# Shaping a nanobody against a DUF1450 protein

The target, a DUF1450 domain-containing protein from Mycoplasmatota: MNEFKVCDICDAVNSESLIKRLKEIDVEAKIVVGCQGFCGIGATKPFVIVNGIPAIADTENEVIEKVKEMLNK

The starting nanobody: QVQLQESGGGLVQAGGSLRLSCAVSGSSGIIFYMGWYRQAPGKQREFVASIFSSGSTDYRDSVKGRFTISRDNAKNTVYLQMNSLKPEDTAVYYCNAIIYDEDDYGYAEDYWGQGTQVTVSS

Modelled complex:
Amino acid sequence: MNEFKVCDICDAVNSESLIKRLKEIDVEAKIVVGCQGFCGIGATKPFVIVNGIPAIADTENEVIEKVKEMLNK
Amino acid sequence: QVQLQESGGGLVQAGGSLRLSCAVSGSSGIIFYMGWYRQAPGKQREFVASIFSSGSTDYRDSVKGRFTISRDNAKNTVYLQMNSLKPEDTAVYYCNAIIYDEDDYGYAEDYWGQGTQVTVSS
């Protein structure tokens, strides 16, 4: 079972958009919402933590593509 | 222990209406996200509607204008009003919620209900 951690307080992260798109990738994945230890990065770049590993990029679309690659999808 | 309980499913004729409820127990936390999903036999579970704590809603295209998601924060319950039902809406409907739990140090976690059957006869 995959786990996605999504920040809901980082300026560069649109948590609502990310959650919708992550559920499209894996509807049954566990989603955890909260910010820990990434506030500096999340001020300027979107990201999601995929099974404990950060997927970080300049845009949300690139983050989603990284998530798919990390999950071999 | 957080639990989601769906209710309101049943058998209805095409063109009819049903109102689904998803009640959250075992937590006094805020529902950050509530989504309704459905699964017909032999198909993958698919998105139907969602609502965030912000009030932002989203719907699957095939249900827009027929289904309305809403919430009652006082009852910790989210509803799906389903109007103009069609046979293709027949499925088990699951609620999914991301809920701030009092034991999670400010984190919200994902939970699923057991599902409720909706059957629309032609």

The site spans a target helix bearing Glu16, Ile19, Lys20 and Lys23, a strand from Lys30 to Val33, and nearby loops. The nanobody's CDR1 and CDR2 loops meet the helix, while CDR3 pairs with the strand through backbone hydrogen bonds.

Numbering is sequential along each chain, not by an antibody scheme, and residues below belong to the binder unless marked as the target's. All structures and binding effects are computed rather than measured. Each mutant is built on and compared with the working design, the best so far.

## CDR1 and CDR2 at the helix

Problem: What do Tyr33Trp in CDR1 and Ser56Phe in CDR2 do together?

Solution: Predicted affinity is far lower. Tyr33 rests against target Lys23, while Ser56 only grazes target Glu16. The larger rings may crowd the helix, but the mutant has no reliable modelled pose to confirm this.

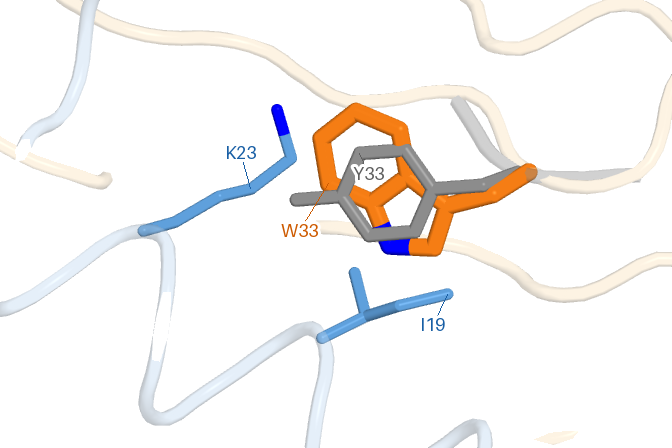
Tyr33Trp overlaid on the earlier pose, with the old side chain gray, the new one orange, and target Ile19 and Lys23 blue. These views use one predicted model apiece and draw its polar contacts as dashes; only those that persist from model to model count as bonds in the text.

Problem: What if Tyr33Trp comes with Asp58Gly instead?

Solution: This mutant comes out far behind in the prediction and cannot be placed with confidence. Glycine removes the carboxylate that forms a salt bridge with target Lys20, although the tryptophan could also be responsible.

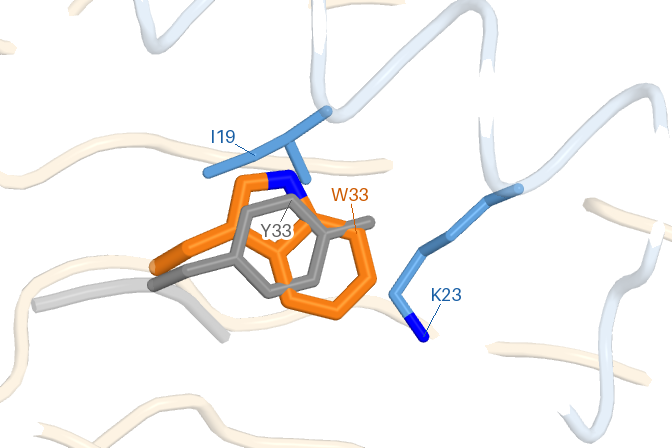
Tyr33Trp beside target Ile19 and Lys23.

Problem: How does CDR2 respond to Phe52Ser and Ser54Gln?

Solution: The pair is predicted to weaken binding greatly. Phe52 covers target Glu16, Ile19 and Lys20, and Ser54 hydrogen-bonds to that glutamate. The new pose is uncertain, but serine probably leaves the helix uncovered, and glutamine may overshoot the bond.

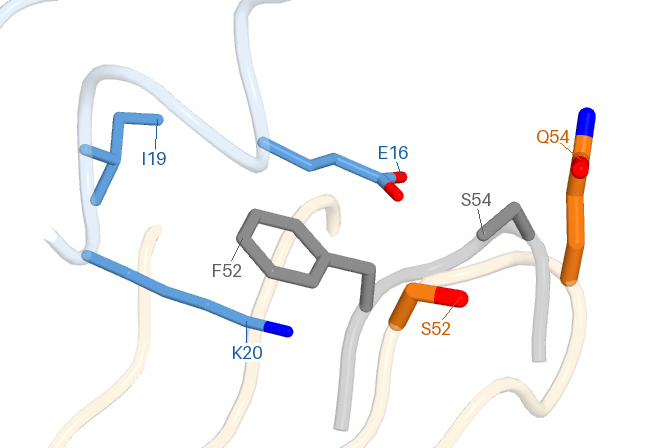
Phe52Ser and Ser54Gln with target Glu16, Ile19 and Lys20.

## The strand edge

Problem: What follows from Ser56His with Ala108Leu in CDR3?

Solution: The mutant is inferior by the score. His56, like serine, hardly reaches target Glu16. Leu108 keeps the backbone hydrogen bond to target Val33 and adds packing there, while Glu109 gains a salt bridge to target Lys30. However, Tyr100 loses its hydrogen bond to target Asp8 and Tyr107 leaves target Gly34, suggesting a costly shift of the loop.

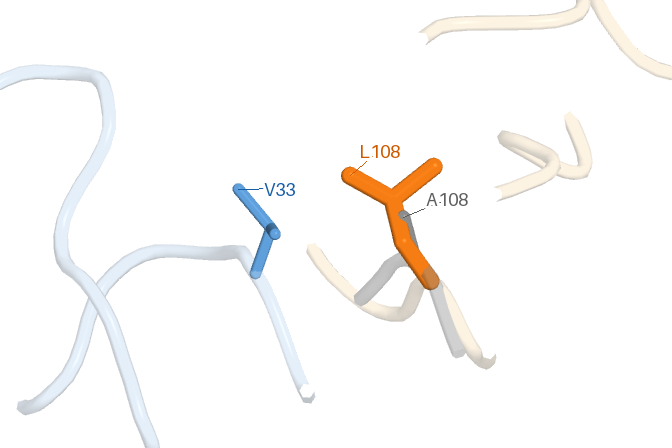
Ala108Leu next to target Val33.

Problem: How do the neighbouring mutations Tyr107Leu and Ala108Trp fare?

Solution: They are expected to reduce affinity sharply, and no dependable pose emerges. Tyr107 lies against target Gly34, beside the backbone bond from Ala108. Such bonds need the chains close together, which tryptophan may prevent.

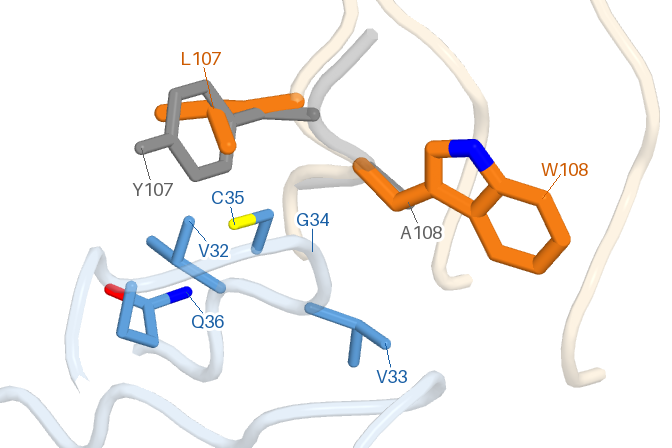
Tyr107Leu and Ala108Trp along target Val32 to Gln36.

Problem: What happens with Phe52Val and Ala108Phe?

Solution: Predicted affinity is much lower, with the binding geometry unresolved. Valine offers the target helix less surface, while phenylalanine adds bulk near target Val33. Either could account for the loss.

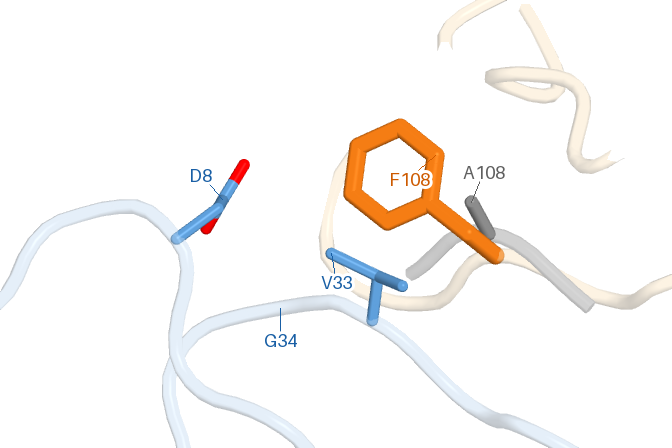
Ala108Phe with target Asp8, Val33 and Gly34.

Problem: What is the effect of Ile98Ala with Ala108Met?

Solution: The mutant falls far behind in the prediction. Ile98 in CDR3 sits on a hydrophobic patch of target Ile19, Ile31 and Val33. Alanine probably leaves a gap that methionine at 108 cannot fill, though there is no trustworthy pose to inspect.

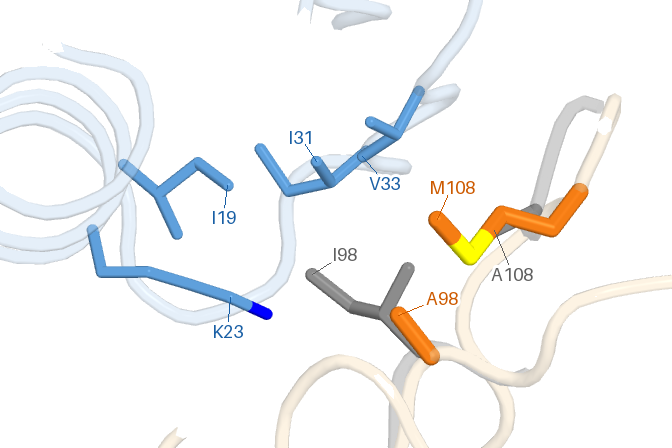
Ile98Ala and Ala108Met with target Ile19, Lys23, Ile31 and Val33.

## CDR1 and CDR3 around the hydrophobic patch

Problem: What comes of Phe32Trp and Glu109His?

Solution: They are predicted to strengthen binding, and both enter the working design. Trp32 retains phenylalanine's contacts with target Ile19 and Val33, and its larger ring also reaches target Ser15 and Glu16. His109 packs against target Val32, which glutamate only brushed. The added packing at either position may explain the gain.

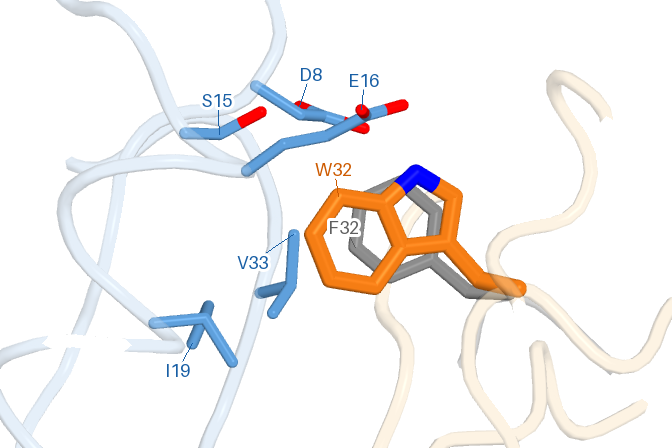
Phe32Trp among target Asp8, Ser15, Glu16, Ile19 and Val33.

Problem: How does CDR3 take Asn96Phe and Tyr107Thr?

Solution: The result is far inferior by the score and has no settled pose. Phenylalanine cannot reproduce the hydrogen bond from the Asn96 side chain to target Lys23. Tyr107 now touches target Gly34 and Cys35 and hydrogen-bonds to the latter's backbone, probably beyond threonine's reach.

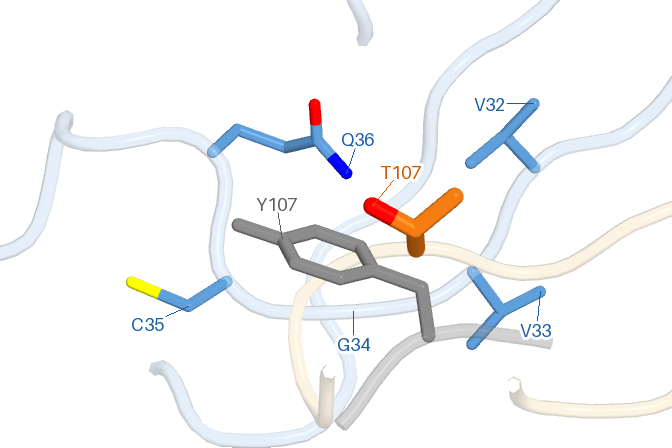
Tyr107Thr overlaid on the earlier pose, with target Val32 to Gln36.

Problem: What do Met34Val in CDR1 and Asp103Glu in CDR3 change?

Solution: Predicted affinity is higher, so both are kept. Neither position makes lasting contact with the target before or after, so the contacts do not explain the improvement.

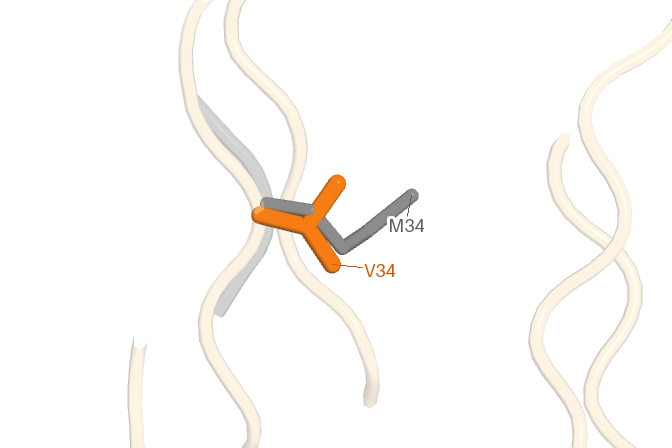
Met34Val, with no target residue near enough to draw.

Problem: Where do Ile98Tyr and Ala108Ile leave the design?

Solution: It comes out far behind in the prediction, without a reliable pose. Ile98 nestles against target Ile19 and Ile31, where tyrosine may be too long. Branched isoleucine at 108 could also hinder backbone pairing with target Val33.

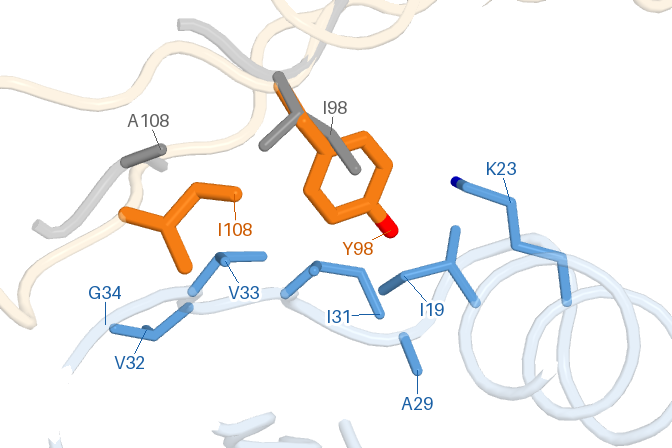
Ile98Tyr and Ala108Ile overlaid on the earlier pose, near target Ile19, Lys23, Ile31 and Val33.

Problem: What about Asn96Gly with His109Ile?

Solution: A large drop in affinity is expected. Glycine removes the amide that bonds to target Lys23, and isoleucine replaces the ring lying on target Val32. The complex is too uncertain to show which matters more.

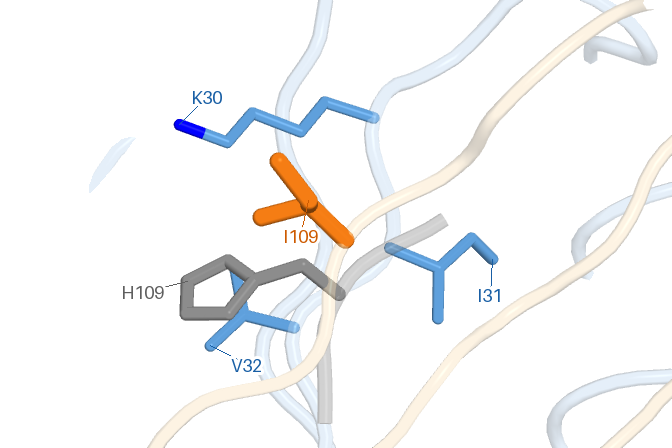
His109Ile beside target Lys30, Ile31 and Val32.

Problem: How do Trp32Pro and Tyr33Gln affect binding?

Solution: They are predicted to weaken it severely, leaving the pose in doubt. Trp32 spans target Ser15, Glu16, Ile19 and Val33, while Tyr33 covers target Ile19 and Lys23. Losing both rings plausibly exposes this surface, and proline may distort CDR1.

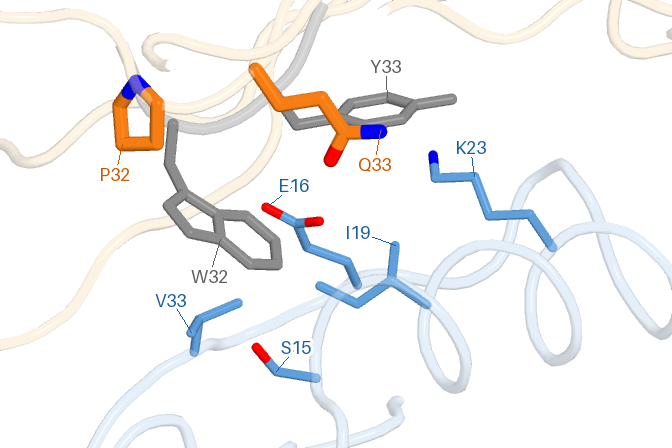
Trp32Pro and Tyr33Gln with target Ser15, Glu16, Ile19, Lys23 and Val33.

## CDR3 along the strand and adjoining loops

Problem: What results from Tyr100Arg and Tyr107Leu?

Solution: This mutant comes out ahead in the prediction and becomes the working design. Positively charged Arg100 turns a hydrogen bond with target Asp8 into a salt bridge. Leu107 keeps tyrosine's packing against target Val32 and Gly34 but gives up target Cys35. The charge pair may drive the gain, though it is not tested alone. Leucine's acceptance here points to Ala108Trp as the likelier problem in their earlier pairing.

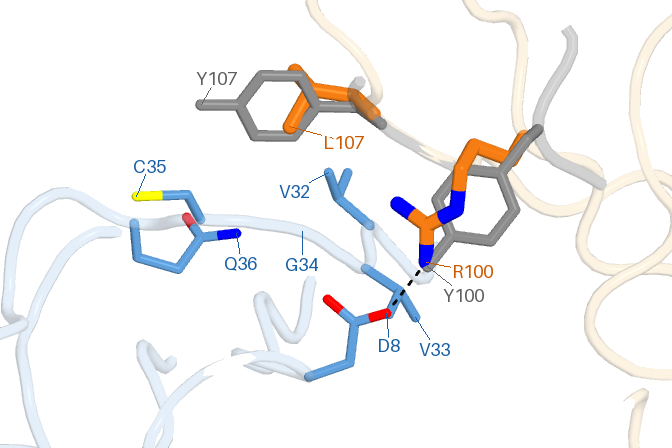
Tyr100Arg and Tyr107Leu with target Asp8 and Val32 to Gln36.

Problem: How do Ile98Lys and Ala108Val compare with that design?

Solution: Predicted affinity is far lower, and no convincing pose is found. Lysine would bring a charge onto target Ile19, Ile31 and Val33, where burial is probably costly. Valine adds branching beside the backbone bond at 108.

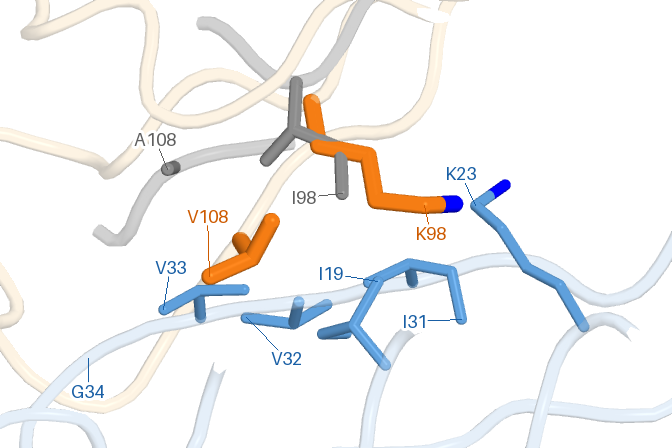
Ile98Lys and Ala108Val overlaid on the earlier pose, near target Ile19, Lys23 and Ile31 to Gly34.

Problem: What if Trp32Phe and Leu107Tyr restore the original residues?

Solution: The reversal is expected to reduce affinity. Tyr107 regains its hydrogen bond and packing with target Cys35 but leaves target Val32. Phe32 holds only target Ile19, losing target Ser15 and Val33. Tyr33 also slips off target Ile19, and Ile98 off target Val33. The lost packing seems to outweigh the recovered bond.

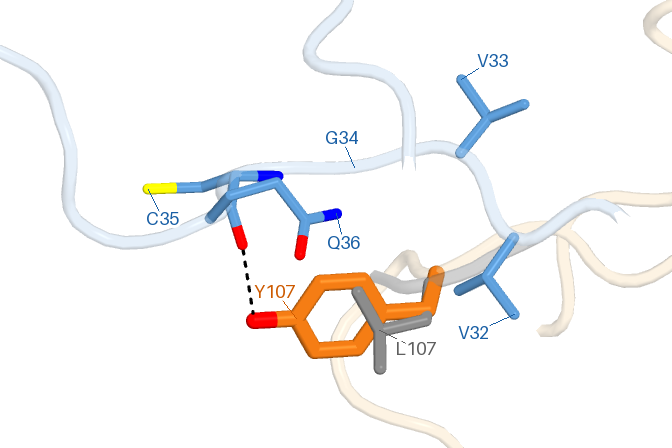
Leu107Tyr alongside target Val32 to Gln36.

## The helix face

Problem: What do Trp32Gln and Tyr33Glu do in CDR1?

Solution: They leave the mutant far inferior by the score, with no clear placement. Glutamate could in principle pair with target Lys23, but these polar side chains probably cannot replace the aromatic cover over target Ile19.

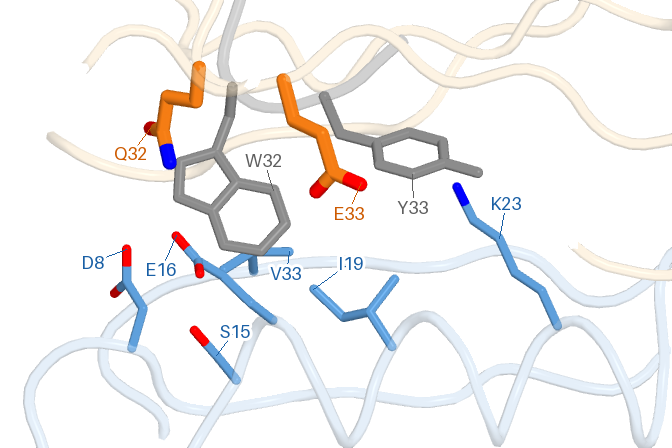
Trp32Gln and Tyr33Glu near target Ser15, Glu16, Ile19, Lys23 and Val33.

Problem: How do Phe52Leu and Ser54Arg fare in CDR2?

Solution: They are predicted to weaken binding greatly. Leu52 touches target Glu16 but loses target Ile19 and Lys20. Despite its complementary charge, Arg54 forms no stable contact to replace serine's hydrogen bond with target Glu16. Tyr33 also loses target Ile19. New Tyr37 packing against target Lys23 and a regained Asp58 salt bridge to target Lys20 apparently cannot compensate.

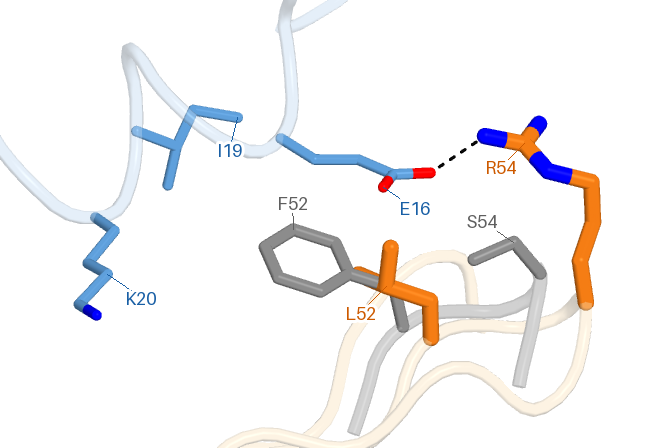
Phe52Leu and Ser54Arg with target Glu16, Ile19 and Lys20.

## The whole interface

The best design carries Phe32Trp, Met34Val, Tyr100Arg, Asp103Glu, Tyr107Leu and Glu109His. Its interface is confidently modelled, and its predicted affinity is far higher than at the start.

Its sequence: QVQLQESGGGLVQAGGSLRLSCAVSGSSGIIWYVGWYRQAPGKQREFVASIFSSGSTDYRDSVKGRFTISRDNAKNTVYLQMNSLKPEDTAVYYCNAIIRDEEDYGLAHDYWGQGTQVTVSS

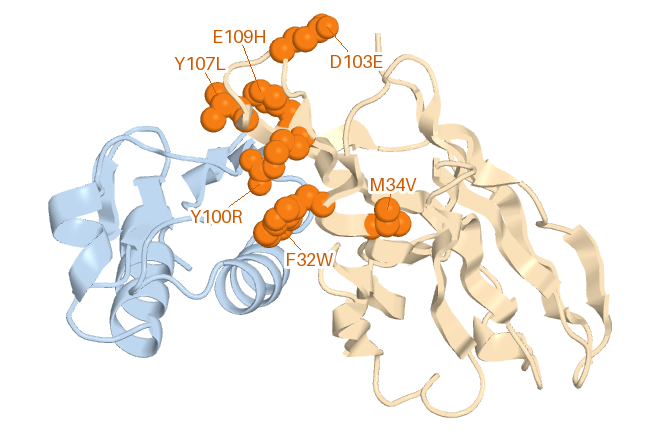
The final complex, with the target pale blue, the binder pale orange and side chains that differ from the start as orange spheres.

Because the mutations come in pairs, preferences at single positions are inferences. The predictions favor aromatic cover around target Ile19 from Trp32, Tyr33 and Phe52, with medium-sized, hydrophobic Ile98 between helix and strand. Around this core they favor well-placed polar partners: Ser54 for target Glu16, Asn96 for target Lys23 and Arg100 for target Asp8.

Along the strand, Ala108 and Asp110 supply backbone hydrogen bonds, while Leu107 and His109 rest against target Val32. Framework residues Tyr37 and Trp112 cover target Val27.

The predictions argue against removing the rings at 32, 33 and 52, or making position 98 tiny, bulky or charged. They also favor keeping 108 small, since every mutant that enlarges it falls behind.